The target is a winged helix-turn-helix transcriptional regulator from Bacteroidales.

Target sequence: MSSEKNSKKTVSSSKKILELIRHKPAISAAEIAMEIDMSSRGVEKQIKKLREAGIIKRVGADRGGYWEITTKIYK

Starting antibody Fv, numbered sequentially along each chain: VH: EVQLVQSGAEVKKPGSSVKVSCKASGGSFRGDLFSWVRQAPGQGLEWMGVIDPLYDATNYAQKFQGRVTITADESTSTAYMELSSLRSEDTAVYYCARATDDAAYLEYWGQGTLVTVSS VL: NFMLTQPHSVSESPGKTVTISCTRSSGSIGSNFVQWYQQRPGSAPTTVIYEDDERASGVPDRFSGSIDSSSNSASLTISGLKTEDEADYYCQSFDDSADQKVFGGGTKLTVL

Folding the sequences together gives this model.
Amino acid sequence: MSSEKNSKKTVSSSKKILELIRHKPAISAAEIAMEIDMSSRGVEKQIKKLREAGIIKRVGADRGGYWEITTKIYK
Amino acid sequence: EVQLVQSGAEVKKPGSSVKVSCKASGGSFRGDLFSWVRQAPGQGLEWMGVIDPLYDATNYAQKFQGRVTITADESTSTAYMELSSLRSEDTAVYYCARATDDAAYLEYWGQGTLVTVSS
Amino acid sequence: NFMLTQPHSVSESPGKTVTISCTRSSGSIGSNFVQWYQQRPGSAPTTVIYEDDERASGVPDRFSGSIDSSSNSASLTISGLKTEDEADYYCQSFDDSADQKVFGGGTKLTVL
């Protein structure tokens, strides 16, 4: 509950989004937008970048699916 | 300044393994992504995989799944790519590449490491 | 799974304009960002264009990227050609179904 937690407050939007996905894989772009004070369009662009960086993927249908960080260590 | 310096050229026999290192300087090692791309002589670029050292998260191209292992050592700021069961068609220059802020493109590139597989 | 097809080579005179195409074989070119990399002989690649049309740091504005949905292709355009532009150029996109990056076959640009 210490300095590590405080240093993560300076973490980029992409890392904040990854943490939200890790805790709630079915989280929607709208929910993320509310959590990190960003427009839904901005969140969707960040998610596209994360997917195309190869570090998350969509599992299941477009509606009702979830995000997976690519290693089982984070699943 | 961001720099990536790779280990030297290697000559390997078929069936063996190679482990190439990529020493990173500048930037935030733990906050960046490290990818490996290879290029056979006279051929194009081929993506092998990526690691996110923050989460120890990896993704490998389907072609290399089962033969490639990408790792990262934060204490030395070094990424590694190990390719096993080498064949002559694995002869290539192997590049590491770095992306900051989880960029979808390969922002910074190492100098390349030639791996020659011959009997 | 899709492929990205580039012309094997293109050539043009100094001061002129060249366009290098990158055609996606299945699915829409617009579904995934396209990047362009330059590789001079004997050197590692460097980024020229990312996210379809954004120039990388230090890249002159005579380099531009574009997307054409009707031909299902991306293009790299280099105006005011200089001899130092002579290089191989690779487009790159992302295959959502295979969960991996895909490179085009590369284009050798000759400036003469």
């Amino acid at each position: 509950m210490s300095s590590e937690k405080n240093s993560k407050k300076t973490v980029s939007s992409s890392k904040k989004i990854l943490e939200l996905i890790r805790h709630k894989p079915a989280i929607s772009a709208a929910e993320i937008a509310m959590e990190i004070d960003m427009s839904s369009r901005g969140v969707e662009k960040q998610i596209k970048k994360l997917r195309e960086a190869g570090i998350i993927k969509r599992v299941g249908a477009d509606r009702g699916g979830y995000w997976e960080i690519t290693t089982k260590i984070y699943k | 300044e961001v720099q990536l310096v790779q280990s030297g050229a290697e000559v390997k026999k078929p069936g063996s393994s190679v482990k190439v290192s990529c020493k990173a300087s500048g930037g935030s090692f733990r906050g960046d992504l490290f990818s490996w791309v290879r290029q056979a002589p006279g051929q194009g670029l081929e993506w092998m995989g990526v690691i996110d050292p923050l989460y120890d998260a990896t993704n490998y191209a389907q072609k290399f799944q089962g033969r490639v292992t990408i790792t990262a050592d934060e204490s030395t700021s070094t990424a590694y790519m190990e390719l096993s069961s080498l064949r002559s068609e694995d002869t290539a220059v192997y590049y590491c590449a770095r992306a900051t802020d989880d960029a979808a493109y390969l922002e910074y590139w190492g100098q390349g490491t030639l791996v020659t597989v011959s009997s | 799974n899709f492929m990205l097809t580039q012309p094997h080579s293109v050539s043009e005179s100094p001061g002129k304009t060249v366009t290098i195409s990158c055609t996606r074989s299945s699915g829409s070119i617009g579904s995934n960002f396209v990047q362009w990399y330059q590789q001079r002989p004997g050197s590692a690649p460097t980024t020229v264009i990312y996210e379809d049309d954004e120039r990388a740091s230090g890249v002159p504005d005579r380099f531009s990227g574009s997307i054409d949905s009707s031909s299902n292709s991306a293009s790299l355009t280099i105006s005011g050609l200089k001899t130092e532009d002579e290089a191989d150029y690779y487009c790159q996109s992302f295959d959502d179904s295979a969960d991996q990056k895909v490179f085009g076959g590369g284009t050798k640009l000759t400036v003469l």

All structures and effects on binding here are computed predictions, not measurements.

## Round 1: heavy-chain V50→Y

Heavy-chain V50, in CDR-H2, only grazes target A53 and G54. Of the starting parent sequence and the V50→Y variant, the better predicted binder is the parent, by far. The variant cannot be placed on the target with confidence. The position probably has too little room for an aromatic ring.

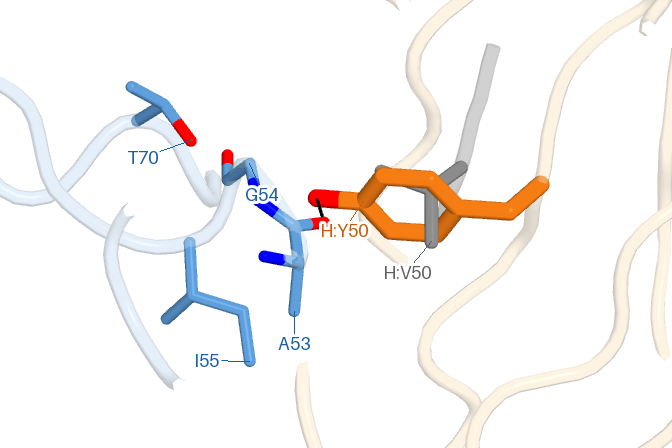
Heavy-chain V50→Y near target A53, G54, I55 and T70, with the old side chain gray, the new one orange and target residues blue. Dashes in these pictures mark polar contacts in a single prediction; only those that persist from model to model count as bonds in the text.

## Round 2: light-chain D99→K

Light-chain D99, in CDR-L3, rests against target K57. The predicted change in binding for D99→K is a large decrease, and the parent sequence stays. No reliable bound arrangement emerges, perhaps because the new lysine and K57 repel each other.

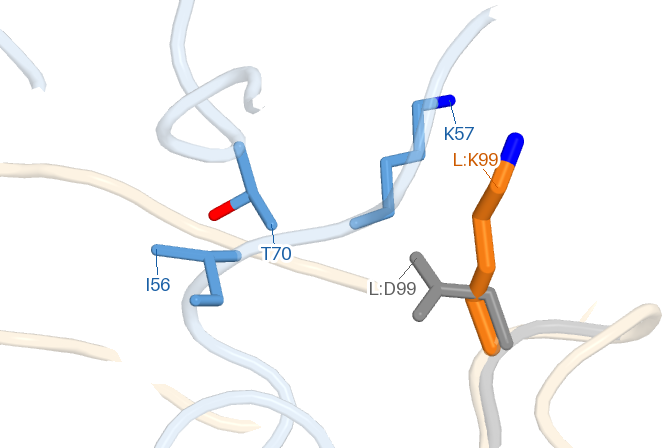
Light-chain D99→K, overlaid on the parent's pose, with target I56, K57 and T70.

## Round 3: heavy-chain D101→L

Heavy-chain D101, in CDR-H3, makes only faint contact with target S12 and S14. The D101→L variant shows improved predicted binding and becomes the parent sequence.

The leucine packs against target K15 and L18, and its backbone hydrogen-bonds to S14 and Q46. Its neighbors adjust too. Heavy-chain V50 now meets target I55, while heavy-chain D102 shifts its packing from target S14 to S12 and bonds to the S13 backbone. Target K15 loses its salt bridge to heavy-chain D52 and its contact with heavy-chain L54. Leucine likely suits this partly nonpolar surface better than a carboxylate, which is costly to strip of water.

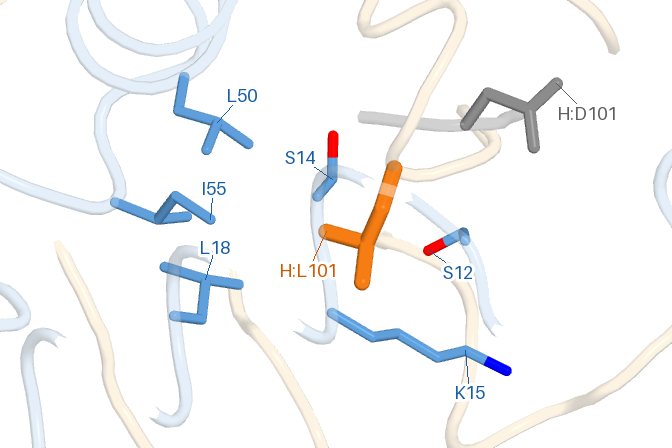
Heavy-chain D101→L with target S12, S14, K15, L18, L50 and I55.

## Round 4: heavy-chain G31→D

Heavy-chain G31, in CDR-H1, scarcely reaches target K15. G31→D is a predicted gain for binding and is carried forward. The aspartate lies against K15 and forms a salt bridge with it. The charge pair may help, but so may replacing a flexible glycine in the loop.

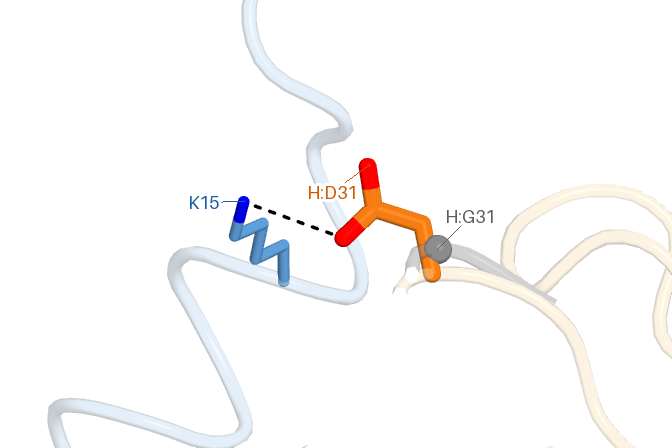
Heavy-chain G31→D beside target K15.

## Round 5: light-chain D99→T

In the current parent sequence, light-chain D99 only brushes target K57. The D99→T variant is predicted to bind about as strongly and is not kept. Threonine makes no lasting target contact, and light-chain D96 is no longer close to the like-charged target E52. Since the aspartate seems dispensable, round 2 probably reflects the added lysine.

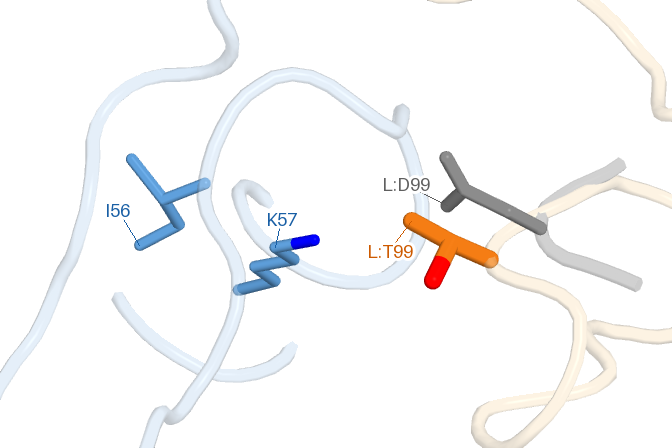
Light-chain D99→T with target I56 and K57.

## Round 6: heavy-chain Y55→K

Heavy-chain Y55, in CDR-H2, lies against target L18 and R22 and hydrogen-bonds to E19. With Y55→K, predicted affinity falls sharply, so the parent sequence stands. The variant has no dependable docked structure. Lysine plausibly covers L18 poorly while bringing a positive charge near R22.

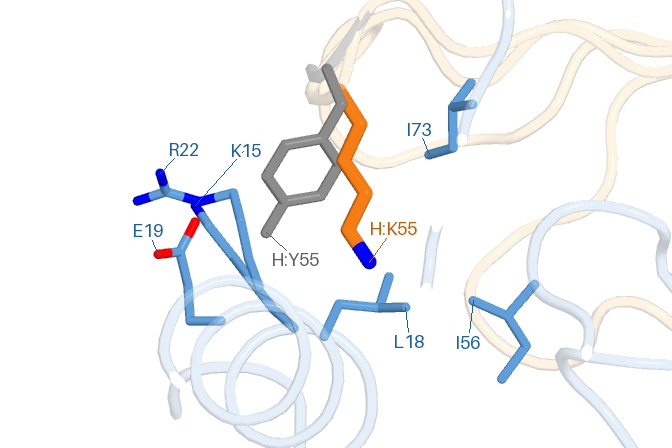
Heavy-chain Y55→K, overlaid on the parent's pose, with target K15, L18, E19, R22, I56 and I73.

## Round 7: heavy-chain D52→L

Heavy-chain D52, in CDR-H2, lost its salt bridge in round 3 and now just skims target L18 and I55. Of the parent sequence and the D52→L variant, the better predicted binder is the variant, which becomes the new parent. Leucine packs against I55. The gain likely comes from replacing an unpaired charge beside hydrophobic residues with a side chain that matches them.

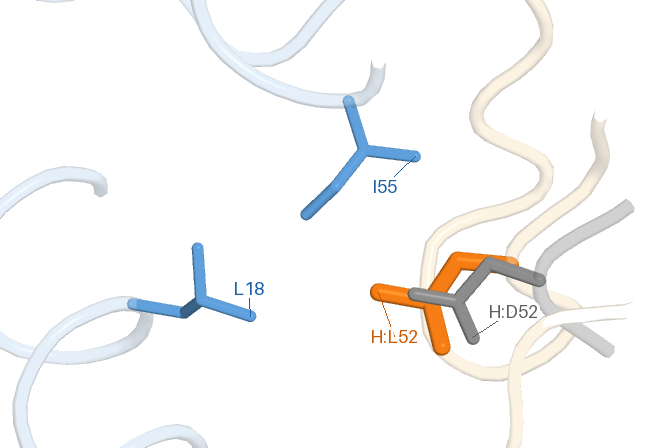
Heavy-chain D52→L with target L18 and I55.

## Round 8: heavy-chain D102→E

Heavy-chain D102, in CDR-H3, sits against target S12 and hydrogen-bonds to the S13 and S14 backbones and the S14 side chain. Its own backbone bonds to target Q46 and K49. The predicted change in binding for D102→E is essentially none, and aspartate stays.

Glutamate loses the bond to the S14 side chain, keeps the rest and adds packing with S13. Either carboxylate can apparently accept the backbone hydrogen bonds at the start of this helix.

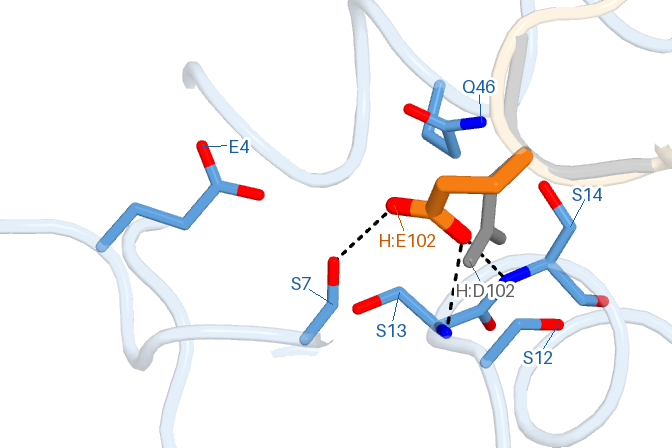
Heavy-chain D102→E with target E4, S7, S12, S13, S14 and Q46.

## Round 9: heavy-chain Y55→L

Heavy-chain Y55 now contacts target L18, E19, R22 and I69, still hydrogen-bonding to E19. The Y55→L variant shows about unchanged predicted binding, and tyrosine is retained. Leucine keeps only the packing with L18 and I69. Together with round 6, this suggests that covering those nonpolar residues matters more than the hydrogen bond.

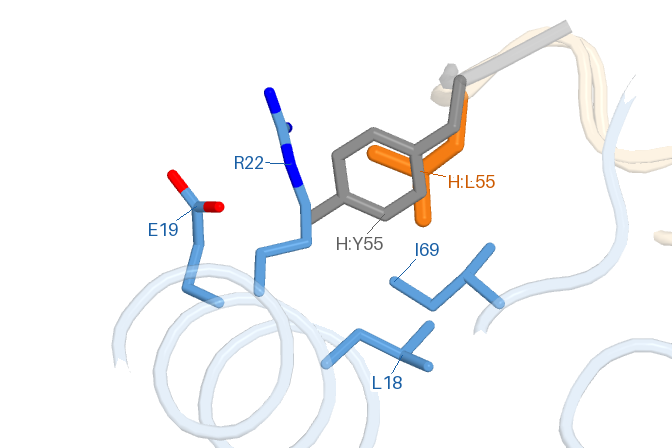
Heavy-chain Y55→L with target L18, E19, R22 and I69.

## Round 10: heavy-chain A103→D

Heavy-chain A103, in CDR-H3, has only a glancing contact with target K49. A103→D is predicted to be binding-neutral and is set aside. The aspartate's contact is equally marginal, with no salt bridge, so a nearby opposite charge seems insufficient by itself.

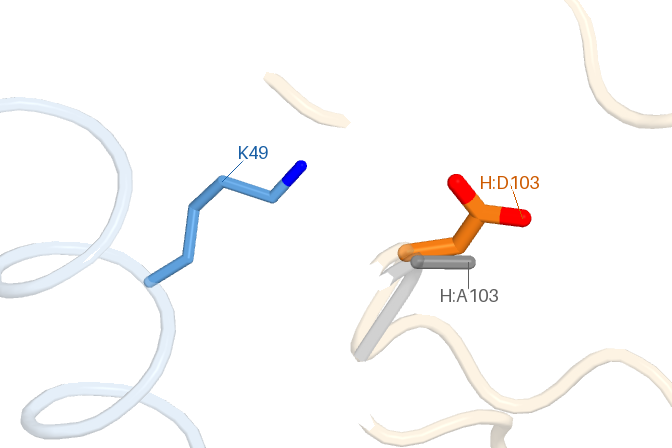
Heavy-chain A103→D beside target K49.

## Round 11: light-chain S31→F

Light-chain S31, in CDR-L1, hydrogen-bonds through its backbone to target K48. The S31→F variant is expected to bind about as strongly as the parent sequence, which stays. The bond survives and light-chain D96 gains packing with target R51, but the ring finds no partner. A backbone contact presumably depends little on the side chain.

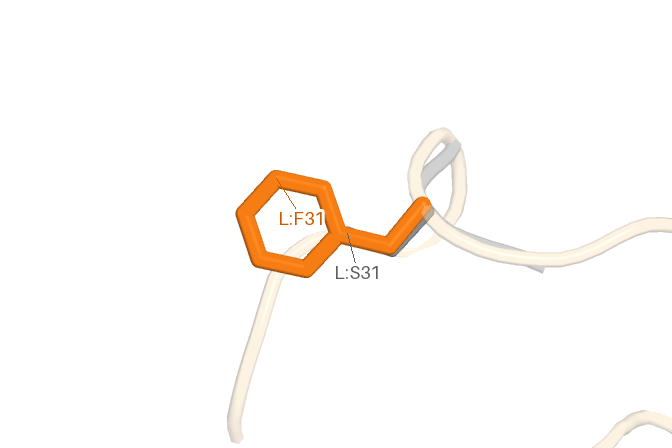
Light-chain S31→F, with no target residue near enough to draw.

## Round 12: heavy-chain L33→M

Heavy-chain L33, in CDR-H1, leans on target I55. The L33→M variant's predicted affinity is roughly maintained, and leucine stays. Methionine touches both I55 and A53, while heavy-chain L101 regains a backbone bond to target Q46 and loses packing with S14. Either nonpolar side chain seems to cover I55 adequately.

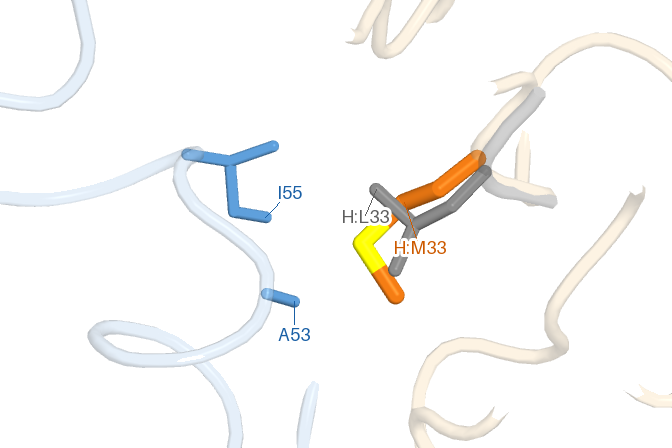
Heavy-chain L33→M with target A53 and I55.

## Round 13: light-chain G30→I

Light-chain G30, in CDR-L1, hardly meets target K48. Of the parent sequence and the G30→I variant, neither is the clearly better predicted binder, so glycine remains. Isoleucine engages K48 no more firmly, probably because the position lies at the rim of the interface.

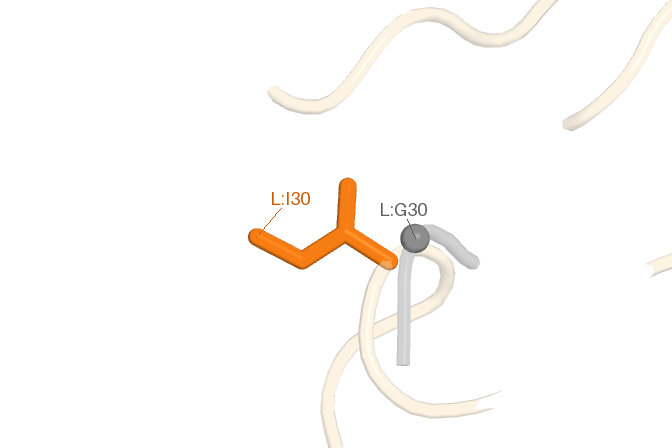
Light-chain G30→I, with no target residue close enough to show.

## Round 14: heavy-chain L52→I

Heavy-chain L52 has packed against target I55 since round 7. The computed change in binding for L52→I is negligible, and leucine is kept. Isoleucine makes the same contact, suggesting that nonpolar character counts for more here than where the side chain branches.

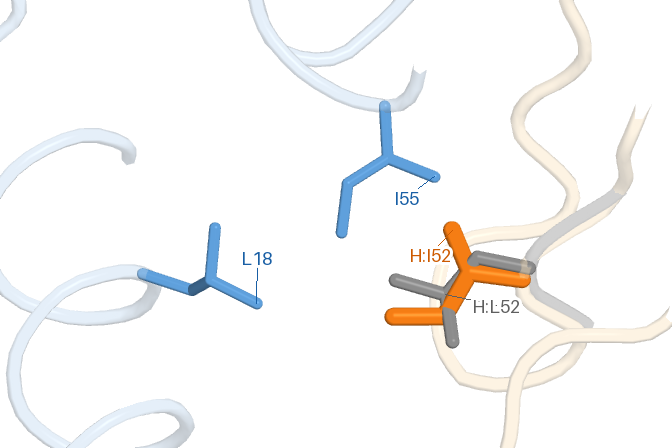
Heavy-chain L52→I with target L18 and I55.

## Round 15: heavy-chain D31→S

Heavy-chain D31 holds target K15 through packing and a salt bridge. The D31→S variant shows essentially unchanged predicted binding, and aspartate stays. Serine has no stable target contact, so the salt bridge looks dispensable in this parent sequence. The gain in round 4 may owe more to replacing glycine, though the contacts do not settle this.

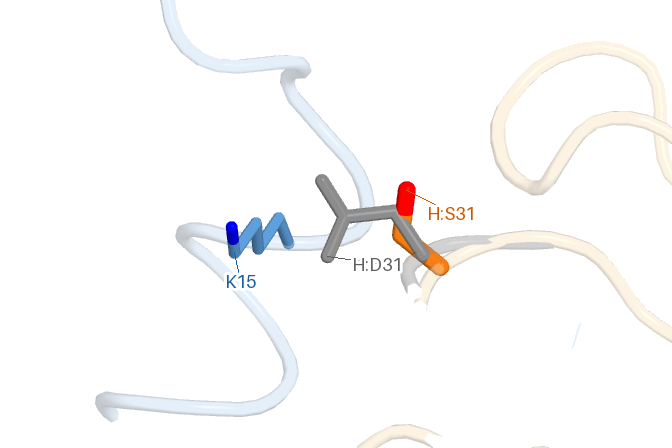
Heavy-chain D31→S beside target K15.

## Round 16: heavy-chain L101→W

Heavy-chain L101 nestles among target S14, K15, L18 and L50, with a backbone hydrogen bond to S14. L101→W is a large predicted loss for binding and is discarded.

Tryptophan touches only target V11. Heavy-chain D102 loses its packing with target S12 and its bonds to the S14 backbone and Q46, although light-chain D96 gains packing with target R51. The ring is probably too large for the leucine's site and disturbs the neighboring residue as well.

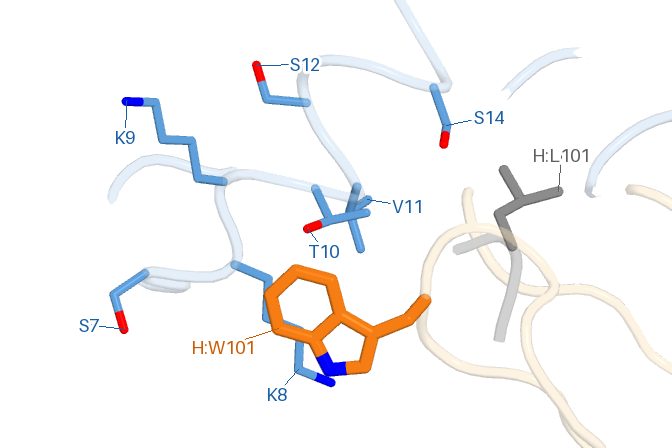
Heavy-chain L101→W with target S7, K8, K9, T10, V11, S12 and S14.

## The resulting design

The best design carries three heavy-chain mutations, D101→L, G31→D and D52→L, and is predicted to bind far better than the start.

Final sequence: VH: EVQLVQSGAEVKKPGSSVKVSCKASGGSFRDDLFSWVRQAPGQGLEWMGVILPLYDATNYAQKFQGRVTITADESTSTAYMELSSLRSEDTAVYYCARATLDAAYLEYWGQGTLVTVSS VL: NFMLTQPHSVSESPGKTVTISCTRSSGSIGSNFVQWYQQRPGSAPTTVIYEDDERASGVPDRFSGSIDSSSNSASLTISGLKTEDEADYYCQSFDDSADQKVFGGGTKLTVL

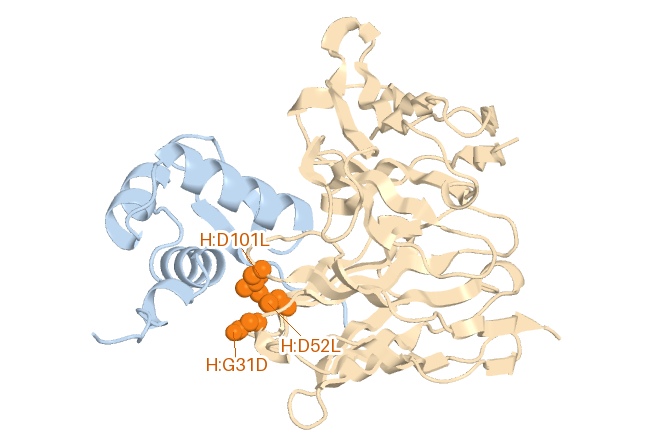
The final complex, with the target pale blue, the binder pale orange and side chains that differ from the start as orange spheres.

## What the target wants

The predictions favor nonpolar side chains over target L18, L50, I55 and I69. On the heavy chain, that means leucine at 101, leucine or isoleucine at 52, leucine or methionine at 33, tyrosine or leucine at 55, and a compact valine at 50. Heavy-chain 102 takes either acidic residue against the target S13 and S14 backbones, and heavy-chain 31 takes aspartate or serine.

In the modelled complex, light-chain N32, F33 and F94 surround target E52. Light-chain E51 pairs with target K45 and K49, and light-chain D96 with target R51. These positions are not varied, so their preferences remain untested.

The predictions disfavor large rings at heavy-chain 50 and 101, aspartate at heavy-chain 101 or at 52 once it is unpaired, glycine at heavy-chain 31, and lysine at heavy-chain 55 or light-chain 99, both near positive target residues.